Mutating an antibody Fv against an Achromobacter AlpA family protein

The starting design is an antibody Fv that sits over a strand-loop-strand segment of an AlpA family phage regulatory protein from Achromobacter, with one heavy-chain loop reaching across to a neighbouring helix. All the complexes here are models, and the binding outcomes are predicted from them rather than measured.

The target sequence is: MHSLQNTPTAPSATPTPTGDRLYRLTDVERVVSLKKSKIYALIKLEQFPRQRKIDGASRWVASEIDRWVAER

The starting Fv is: VH: QVQLVQSGAEVKKPGSSVKVSCKASGGTSDDYAVSWVRQAPGQGLEYLGEVEPDFDIRNYNKKFKGRVTITADKSTSTAYMELSSLRSEDTAVYYCARTDFTRDSSQGPLQYWGQGTMVTVSS VL: DVVMTQSPLSLPVTLGQPASISCRSSQSLLFGGGNNYLNWFQQRPGQSPRRLIYKASNRASGVPDRFSGSGSGTDFTLKISRVEAEDVGVYYCMQSLQEPLTFGQGTKLEIK

The predicted pose of the binder on its target:
């Protein structure tokens, strides 16, 4: 009987498949090739996906960012 | 380690406005949010909205849209919440709470809380 | 809005005995990388709220290890293994996955 004490340790270095991934600001900068100040300027102009306050931190839903990139 | 000090209690008439301040001391992070939460007498907690001062990003609970303005002055480390068109139902203690974002990740939201500001709305 | 429902709303407990508070959300709080965006706060009489637990099971700094959080998805539990007099107060769960941030109704813990 193998140890099943390590139930879903979400140990996958990748996000779980049960939900969309969350990007941190540094991830967003990399994906969209824009710096922080430009990203926030576009958010103020309503021309970029707005961050969500998730667990007290600014996060972006990956599919929203990827769609924004695809539609440029 | 961060201390949040709020302005004093206020008594207001219906239809007027109130502006509550929240001054921070001791914080070292430049990346943070200040949230506002209220509590009517004998009631639970209700979120109003927040500001991220570095980029002046503001988010409001839609229940209060049009009546709540949340701002910050970085030079004084002070955030403000203004509630207009006051009604008796707005009588509550108003708290500010702060979330500091760490280098790698946040340790969850609303890490530091102010002492609360009682706002009484009566005729 | 995500609705947070706590039970019980009133919890009389004998000193030294365990206590358990349930919190249910109207939507799953499990998102990205297996995290549950559920937080617990304590409000002692006459005081501001203070954070106890974040991400369902992580104790905040300075919180005694008699407090523990568990659960996933829509069902969460706060447990106090041995209630002390200083634990009297109201306990709130709060979801932090989706704006607006929303709290449960609160559970008032009393010593009987």
């Amino acid at each position: 009987m193998h140890s099943l004490q390590n139930t879903p340790t979400a140990p996958s270095a990748t996000p779980t498949p049960t939900g969309d991934r969350l990007y941190r600001l540094t991830d967003v900068e990399r994906v969209v090739s824009l710096k922080k100040s430009k990203i926030y300027a576009l958010i103020k102009l309503e021309q970029f996906p707005r961050q969500r306050k998730i667990d007290g931190a600014s996060r972006w839903v990956a599919s929203e960012i990827d769609r924004w990139v695809a539609e440029r | 380690q961060v201390q949040l000090v709020q302005s004093g209690a206020e008594v207001k008439k219906p239809g007027s406005s109130v502006k509550v301040s929240c001054k921070a001391s001791g914080g070292t992070s430049d990346d943070y949010a200040v949230s506002w939460v209220r509590q009517a007498p004998g009631q639970g907690l209700e979120y109003l909205g927040e500001v991220e001062p570095d980029f002046d990003i503001r988010n409001y609970n839609k229940k209060f849209k049009g009546r709540v303005t949340i701002t910050a002055d970085k030079s004084t480390s002070t955030a403000y919440m203004e509630l207009s068109s006051l009604r008796s139902e707005d009588t509550a203690v108003y708290y500010c709470a702060r979330t500091d974002f760490t280098r790698d990740s946040s340790q969850g939201p609303l890490q530091y809380w102010g002492q609360g500001t009682m706002v009484t709305v009566s005729s | 809005d995500v609705v947070m429902t706590q039970s019980p709303l009133s919890l009389p407990v004998t000193l030294g005995q365990p206590a358990s508070i349930s919190c249910r959300s109207s939507q799953s709080l499990l998102f990205g990388g297996g995290n549950n965006y559920l937080n617990w706060f304590q409000q002692r009489p006459g005081q501001s709220p203070r954070r106890l637990i974040y991400k369902a099971s992580n104790r905040a700094s300075g919180v005694p290890d008699r407090f523990s959080g568990s659960g996933s998805g829509t069902d969460f539990t706060l447990k106090i293994s041995r209630v002390e007099a200083e634990d009297v107060g109201v306990y709130y769960c709060m979801q932090s996955l989706q704006e607006p941030l929303t709290f449960g109704q609160g559970t008032k813990l009393e010593i009987k």

Binder residues are marked HC for the heavy chain or LC for the light chain, and numbering is sequential along each chain.

The centre of the site is the target's K53 to S58. Target D55 hydrogen bonds with LC S96 and is surrounded by LC Y37, LC K55 and HC P109. Next to it, target I54 rests against LC Y37 and LC L97, while target K53 forms salt bridges with HC E50 and HC E52. Farther out, HC F55 and HC I57 in CDR-H2 cover the helix carrying target K36 and Y40. This design is the first baseline, and each round is built on and compared with the baseline of the moment.

Round 1 makes LC S96N in CDR-L3, where the serine holds target D55 through hydrogen bonds, including one between the backbones. Computed binding goes down sharply, and the variant has no reliable placement on the target. Asparagine can also hydrogen bond, so the likely trouble is its size or geometry in a close-fitting spot.

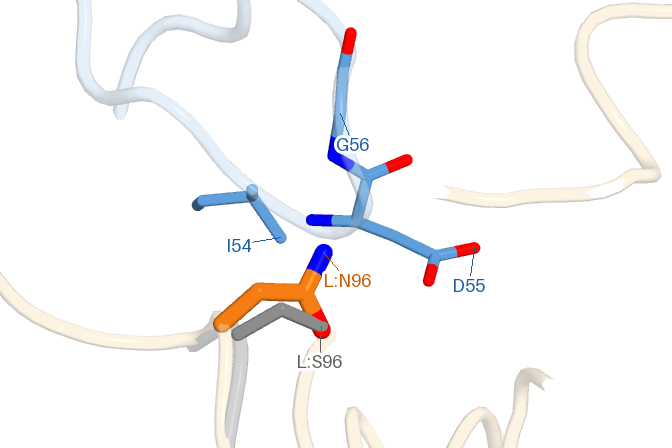
LC S96N is laid onto the baseline pose near target I54, D55 and G56, with the old side chain gray, the new one orange and the target blue. The close-ups each come from a single predicted structure, whose polar contacts are dashed; the text follows the consensus of the predictions, so the two can differ.

Round 2 tries HC F55R, replacing a ring that lies against target K36 and Y40. Predicted affinity is about the same, and the baseline stays. The pose shifts, bringing the arginine against target L25 and LC F31 against target R52. The new contacts may roughly make up for the old ones.

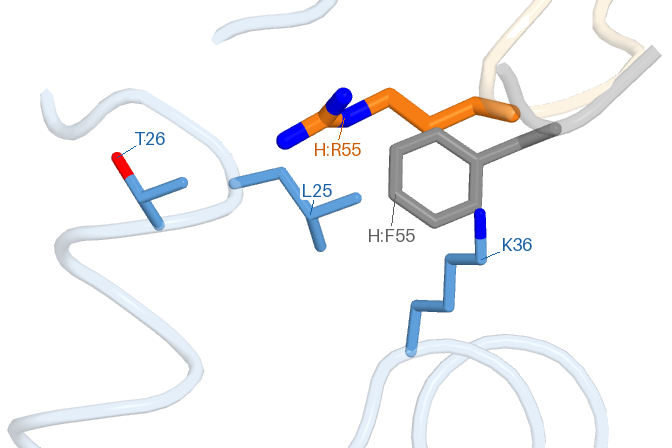
HC F55R appears with target L25, T26 and K36, the old binder laid onto the new pose.

Round 3 pairs HC G108N with LC S96R. The glycine, in CDR-H3, only grazes target D55, to which the serine is hydrogen bonded. The pair is expected to reduce affinity, and no clear binding mode emerges. Arginine looks a natural partner for aspartate, but there may be no room for it here, and the glycine replacement could also contribute.

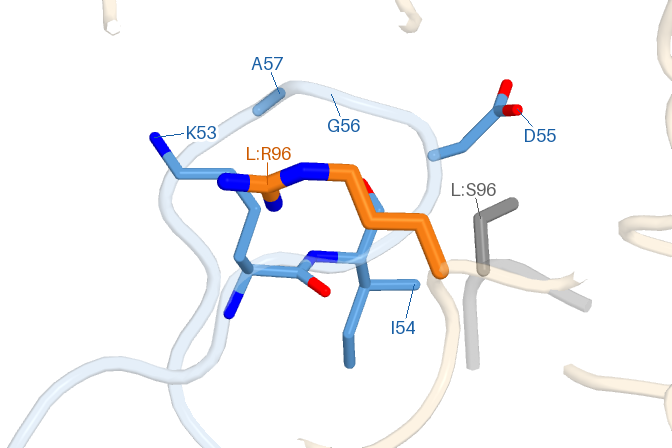
LC S96R is overlaid on the baseline pose beside target K53 through A57.

Round 4 changes CDR-L1 with LC G34L and LC Y37D. The glycine brushes target T16, and the tyrosine lies against target I54 and D55. Predicted affinity is much lower, with the pose left uncertain. Aspartate would take away the aromatic surface and put a negative charge near target D55, a plausible cause, although the two mutations are not separated.

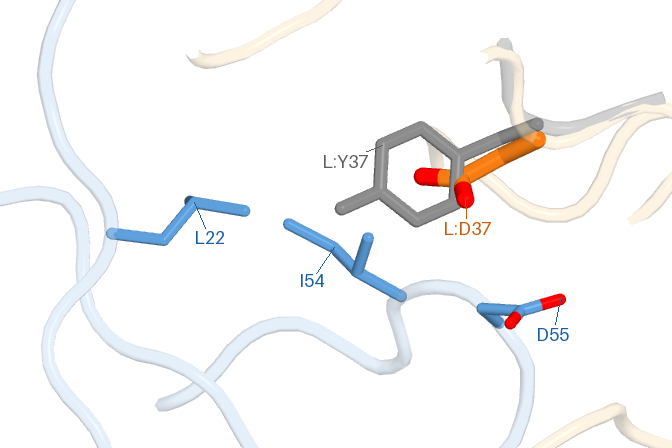
LC Y37D is overlaid on the baseline pose with target L22, I54 and D55.

Round 5 combines HC D56G and HC I57L in CDR-H2. The aspartate makes a salt bridge with target K44, and the isoleucine contacts target Y40. Computed binding is essentially unchanged, so neither is adopted. In a shifted pose the glycine has no steady partner and the leucine still meets target Y40, while HC D31 gains a salt bridge with target R24 and LC F31 reaches target R52. The bridge to target K44 seems dispensable, or at least replaceable.

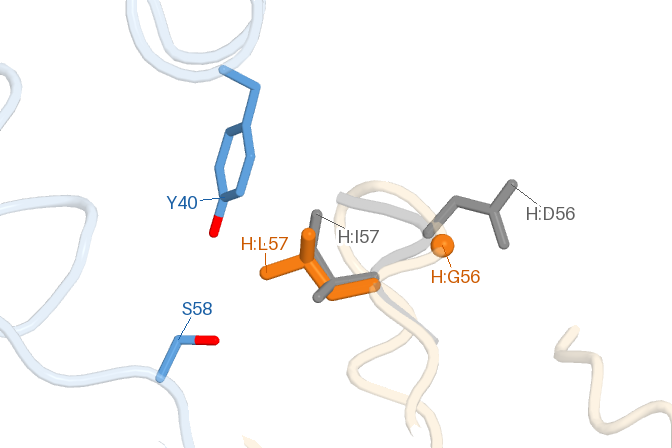
HC I57L and HC D56G appear with target Y40 and S58, the old binder laid onto the new pose.

Round 6 introduces HC A33M and HC S106R. The alanine, in CDR-H1, lightly touches target K53, and the serine, in CDR-H3, skims target D55, G56 and A57. Computed binding goes down, and the complex is too uncertain to read contacts from. Both mutations put long side chains where small ones border the central segment, so crowding by either is a reasonable guess.

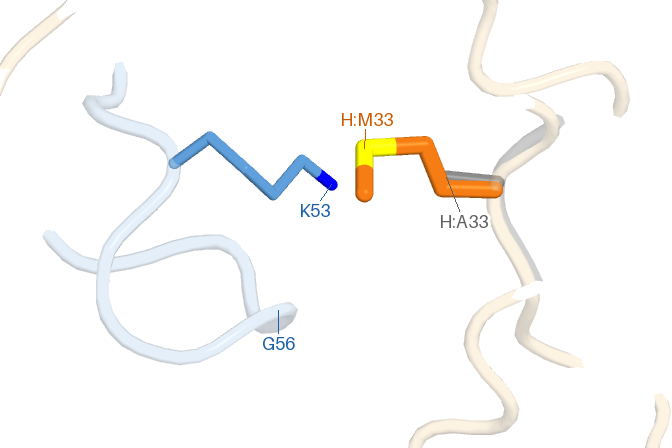
HC A33M is overlaid on the baseline pose near target K53 and G56.

Round 7 adds a hydroxyl with HC F101Y, on a CDR-H3 ring that rests on target G56 and A57. Predicted affinity is higher, and this becomes the baseline. The tyrosine keeps the contact with target A57 and hydrogen bonds to the backbone of target D55. The pose also shifts, so that HC D31 pairs with target R24, HC F55 meets target T26 and LC F31 meets target R52. The gain may come from the hydrogen bond, the reseating or both.

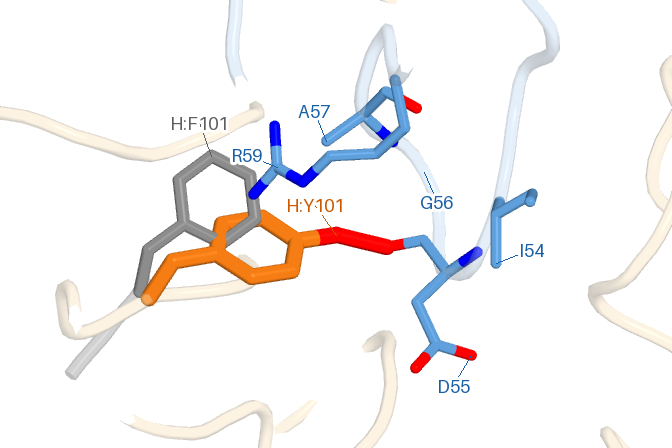
HC F101Y appears with target I54 through A57 and R59, the old binder laid onto the new pose.

Round 8 tests LC S96K, at a serine that both hydrogen bonds to target D55 and fits against it. The mutation is expected to reduce affinity. The Fv takes a different pose, in which the lysine makes only a glancing contact with target L45. As with arginine, a complementary charge apparently cannot make up for a side chain too long for the site.

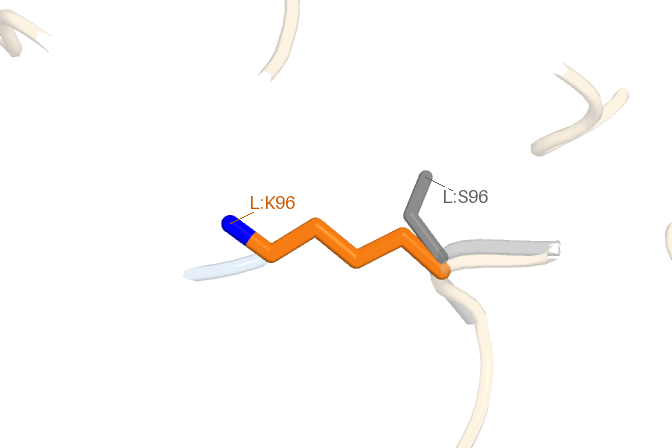
LC S96K is shown with the old binder laid onto the new pose and no target residue close enough to draw.

Round 9 makes LC S96A and LC E99L, replacing the serine at target D55 and a glutamate that lies along target K53. Predicted affinity is lower, and there is no dependable pose. Alanine is small enough but lacks the hydroxyl, and leucine removes a negative charge beside a lysine. Either loss could be responsible.

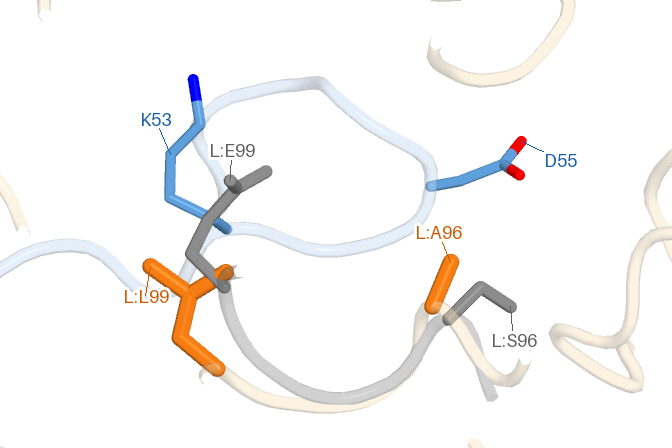
LC S96A and LC E99L are shown with target K53 and D55.

Round 10 alters CDR-H3 with HC R103Y and HC P109H. The arginine sits near the like charge of target R24, and the proline presses against target D55. Computed binding goes down steeply, leaving no trustworthy arrangement to inspect. Any relief of repulsion seems outweighed, perhaps because histidine disturbs the loop's shape and its fit around target D55, though the tyrosine may share the blame.

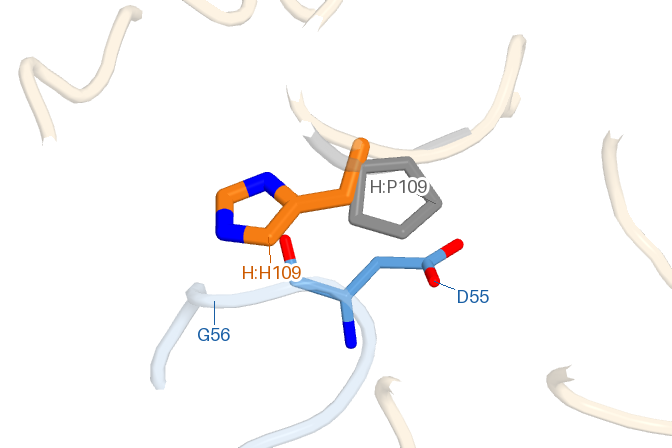
HC P109H is shown beside target D55 and G56.

Round 11 makes LC Y37E alone, exchanging the ring that covers target I54 and D55. Predicted affinity is far lower, and the Fv cannot be placed with confidence. This supports the reading of round 4: an acid here probably both loses the packing and repels target D55.

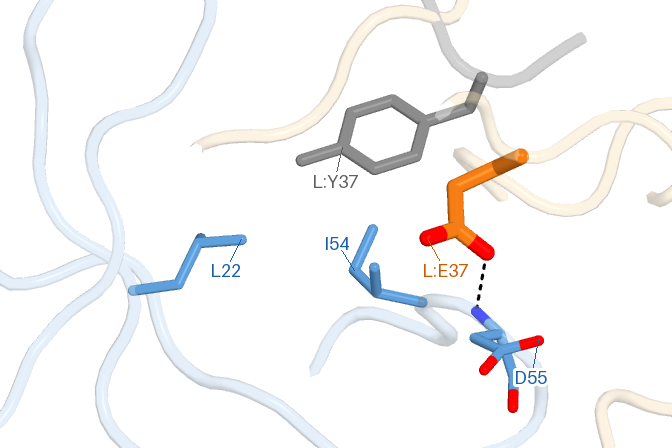
LC Y37E is shown with target L22, I54 and D55.

Round 12 tries HC N59W in CDR-H2, where the asparagine lies against target K53. Computed binding goes up, and the tryptophan joins the baseline. It contacts the same lysine, while HC F55 picks up target E29. A broad indole probably covers the lysine's long aliphatic stem better than a small amide does.

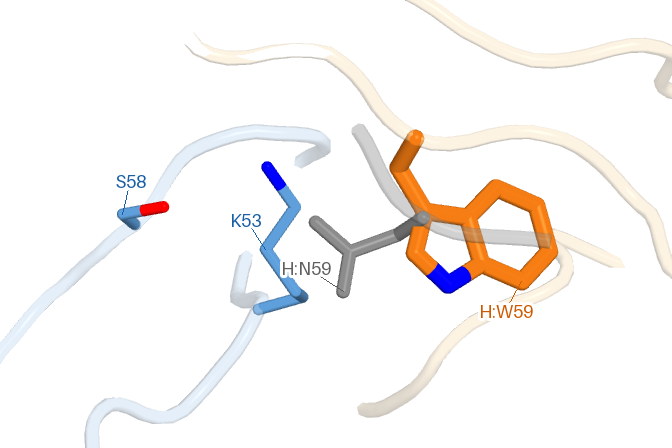
HC N59W is shown with target K53 and S58.

Round 13 combines HC D54L with the reversion HC Y101F. The aspartate has no steady target contact, while the tyrosine hydrogen bonds to the backbone of target D55 and rests on target A57 and R59. Together they are expected to enhance affinity, and both are carried forward. The leucine just reaches target T26, the phenylalanine lies against target R24, A57 and R59, and HC D31 loses a salt bridge with target R59. These contacts do not clearly explain the gain, and neither mutation can be credited alone, but the hydroxyl appears unnecessary in this setting.

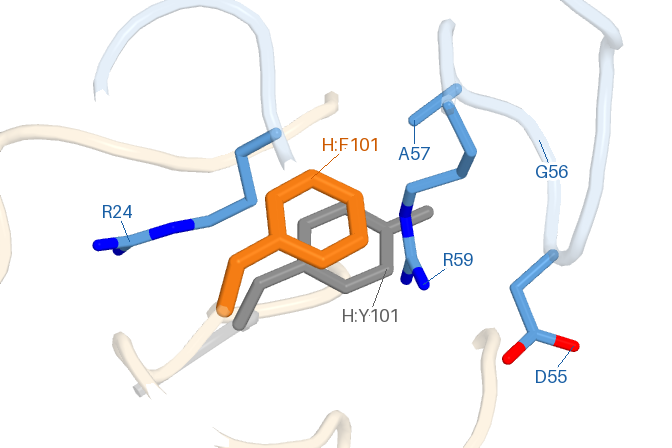
HC Y101F is shown with target R24, D55, G56, A57 and R59.

Round 14 makes HC I57L and HC R103K. The isoleucine now only skims target L25, K36, Y40, K53 and S58, and the arginine lies near target R30. Predicted affinity is higher, and the pair enters the baseline. The leucine settles against target L25, K36 and Y40, whereas the lysine still faces the like charge of target R30. Closer packing is an attractive explanation, but it is not isolated, and the same leucine brought no net gain in round 5, with a different partner mutation and baseline.

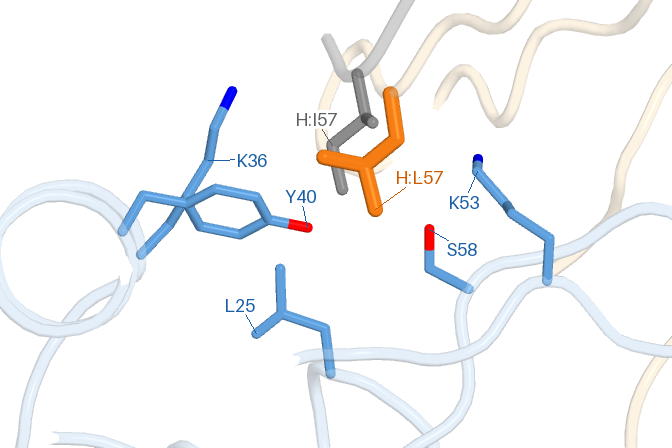
HC I57L is shown among target L25, K36, Y40, K53 and S58.

Round 15 pairs HC G108R with LC L97F. The glycine is in faint contact with target D55, and the leucine sits against target I54. Computed binding goes down by a wide margin, and no convincing pose is found. Both mutations add bulk around the central segment, and either may keep it from seating between the chains.

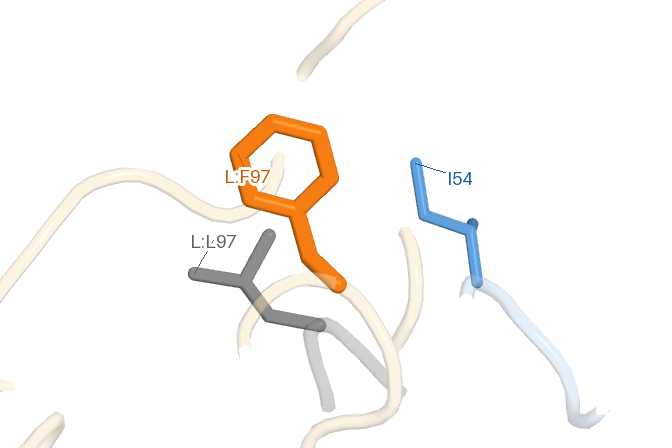
LC L97F is shown next to target I54.

Round 16 makes HC R58P, at a CDR-H2 arginine that hardly reaches target K53. This is expected to reduce affinity greatly, so the baseline stands. The proline makes no stable contact, and its neighbours lose theirs too: HC F55 leaves target E29, and HC L57 leaves target L25 and K36. Proline restricts the backbone and removes its amide hydrogen, which probably distorts the stretch that presents these side chains.

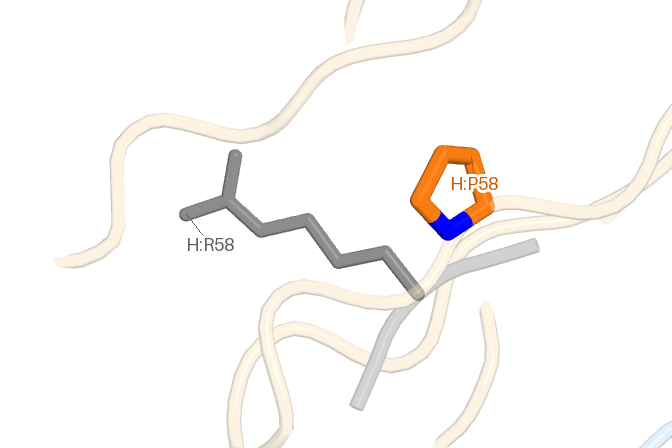
HC R58P is shown with no target residue near enough to draw.

The best design is the one from round 14, with predicted affinity far higher than at the start and a confidently modelled interface. It carries HC D54L, HC I57L, HC N59W and HC R103K. HC F101 is back to its original identity, and the light chain is unchanged.

Its sequence is: VH: QVQLVQSGAEVKKPGSSVKVSCKASGGTSDDYAVSWVRQAPGQGLEYLGEVEPLFDLRWYNKKFKGRVTITADKSTSTAYMELSSLRSEDTAVYYCARTDFTKDSSQGPLQYWGQGTMVTVSS VL: DVVMTQSPLSLPVTLGQPASISCRSSQSLLFGGGNNYLNWFQQRPGQSPRRLIYKASNRASGVPDRFSGSGSGTDFTLKISRVEAEDVGVYYCMQSLQEPLTFGQGTKLEIK

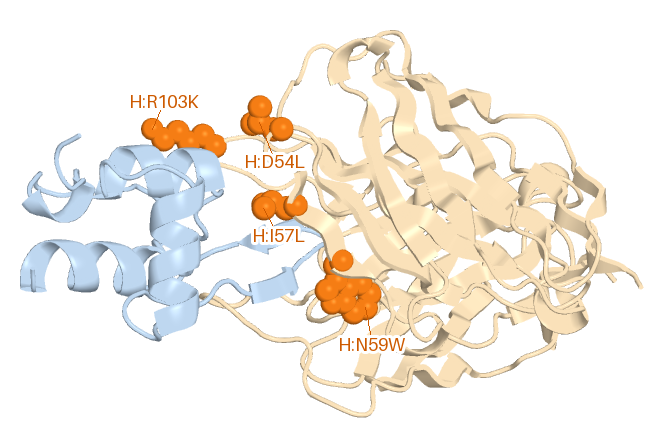
The whole final complex is shown with the target pale blue, the binder pale orange and the side chains that differ from the start as orange spheres.

For this target, the predictions favor a close fit around its I54 and D55. That means a small hydrogen-bonding side chain at LC S96, an aromatic ring at LC Y37, and compact nonpolar neighbours at LC L97 and HC P109, with glycine kept at HC G108, though those last three were changed only in pairs. LC F31 extends the packing to target R52 and V61. Target K53 is best served by an acid at HC E50 and a large aromatic at HC W59, with LC E99 alongside, while HC E52 hydrogen bonds to target S58.

Toward the edges, the models favor an aromatic at HC F101 over target A57 and R59, and place the acidic HC D31 by target R24. Nonpolar HC F55 and HC L57 cover the helical patch around target L25, K36 and Y40, although arginine is tolerated in place of that phenylalanine. The predictions argue against an acid replacing LC Y37, longer side chains at LC S96 even when their charge complements target D55, extra bulk around that target loop, and proline in place of HC R58, which appears to support the interface while making almost no contact itself.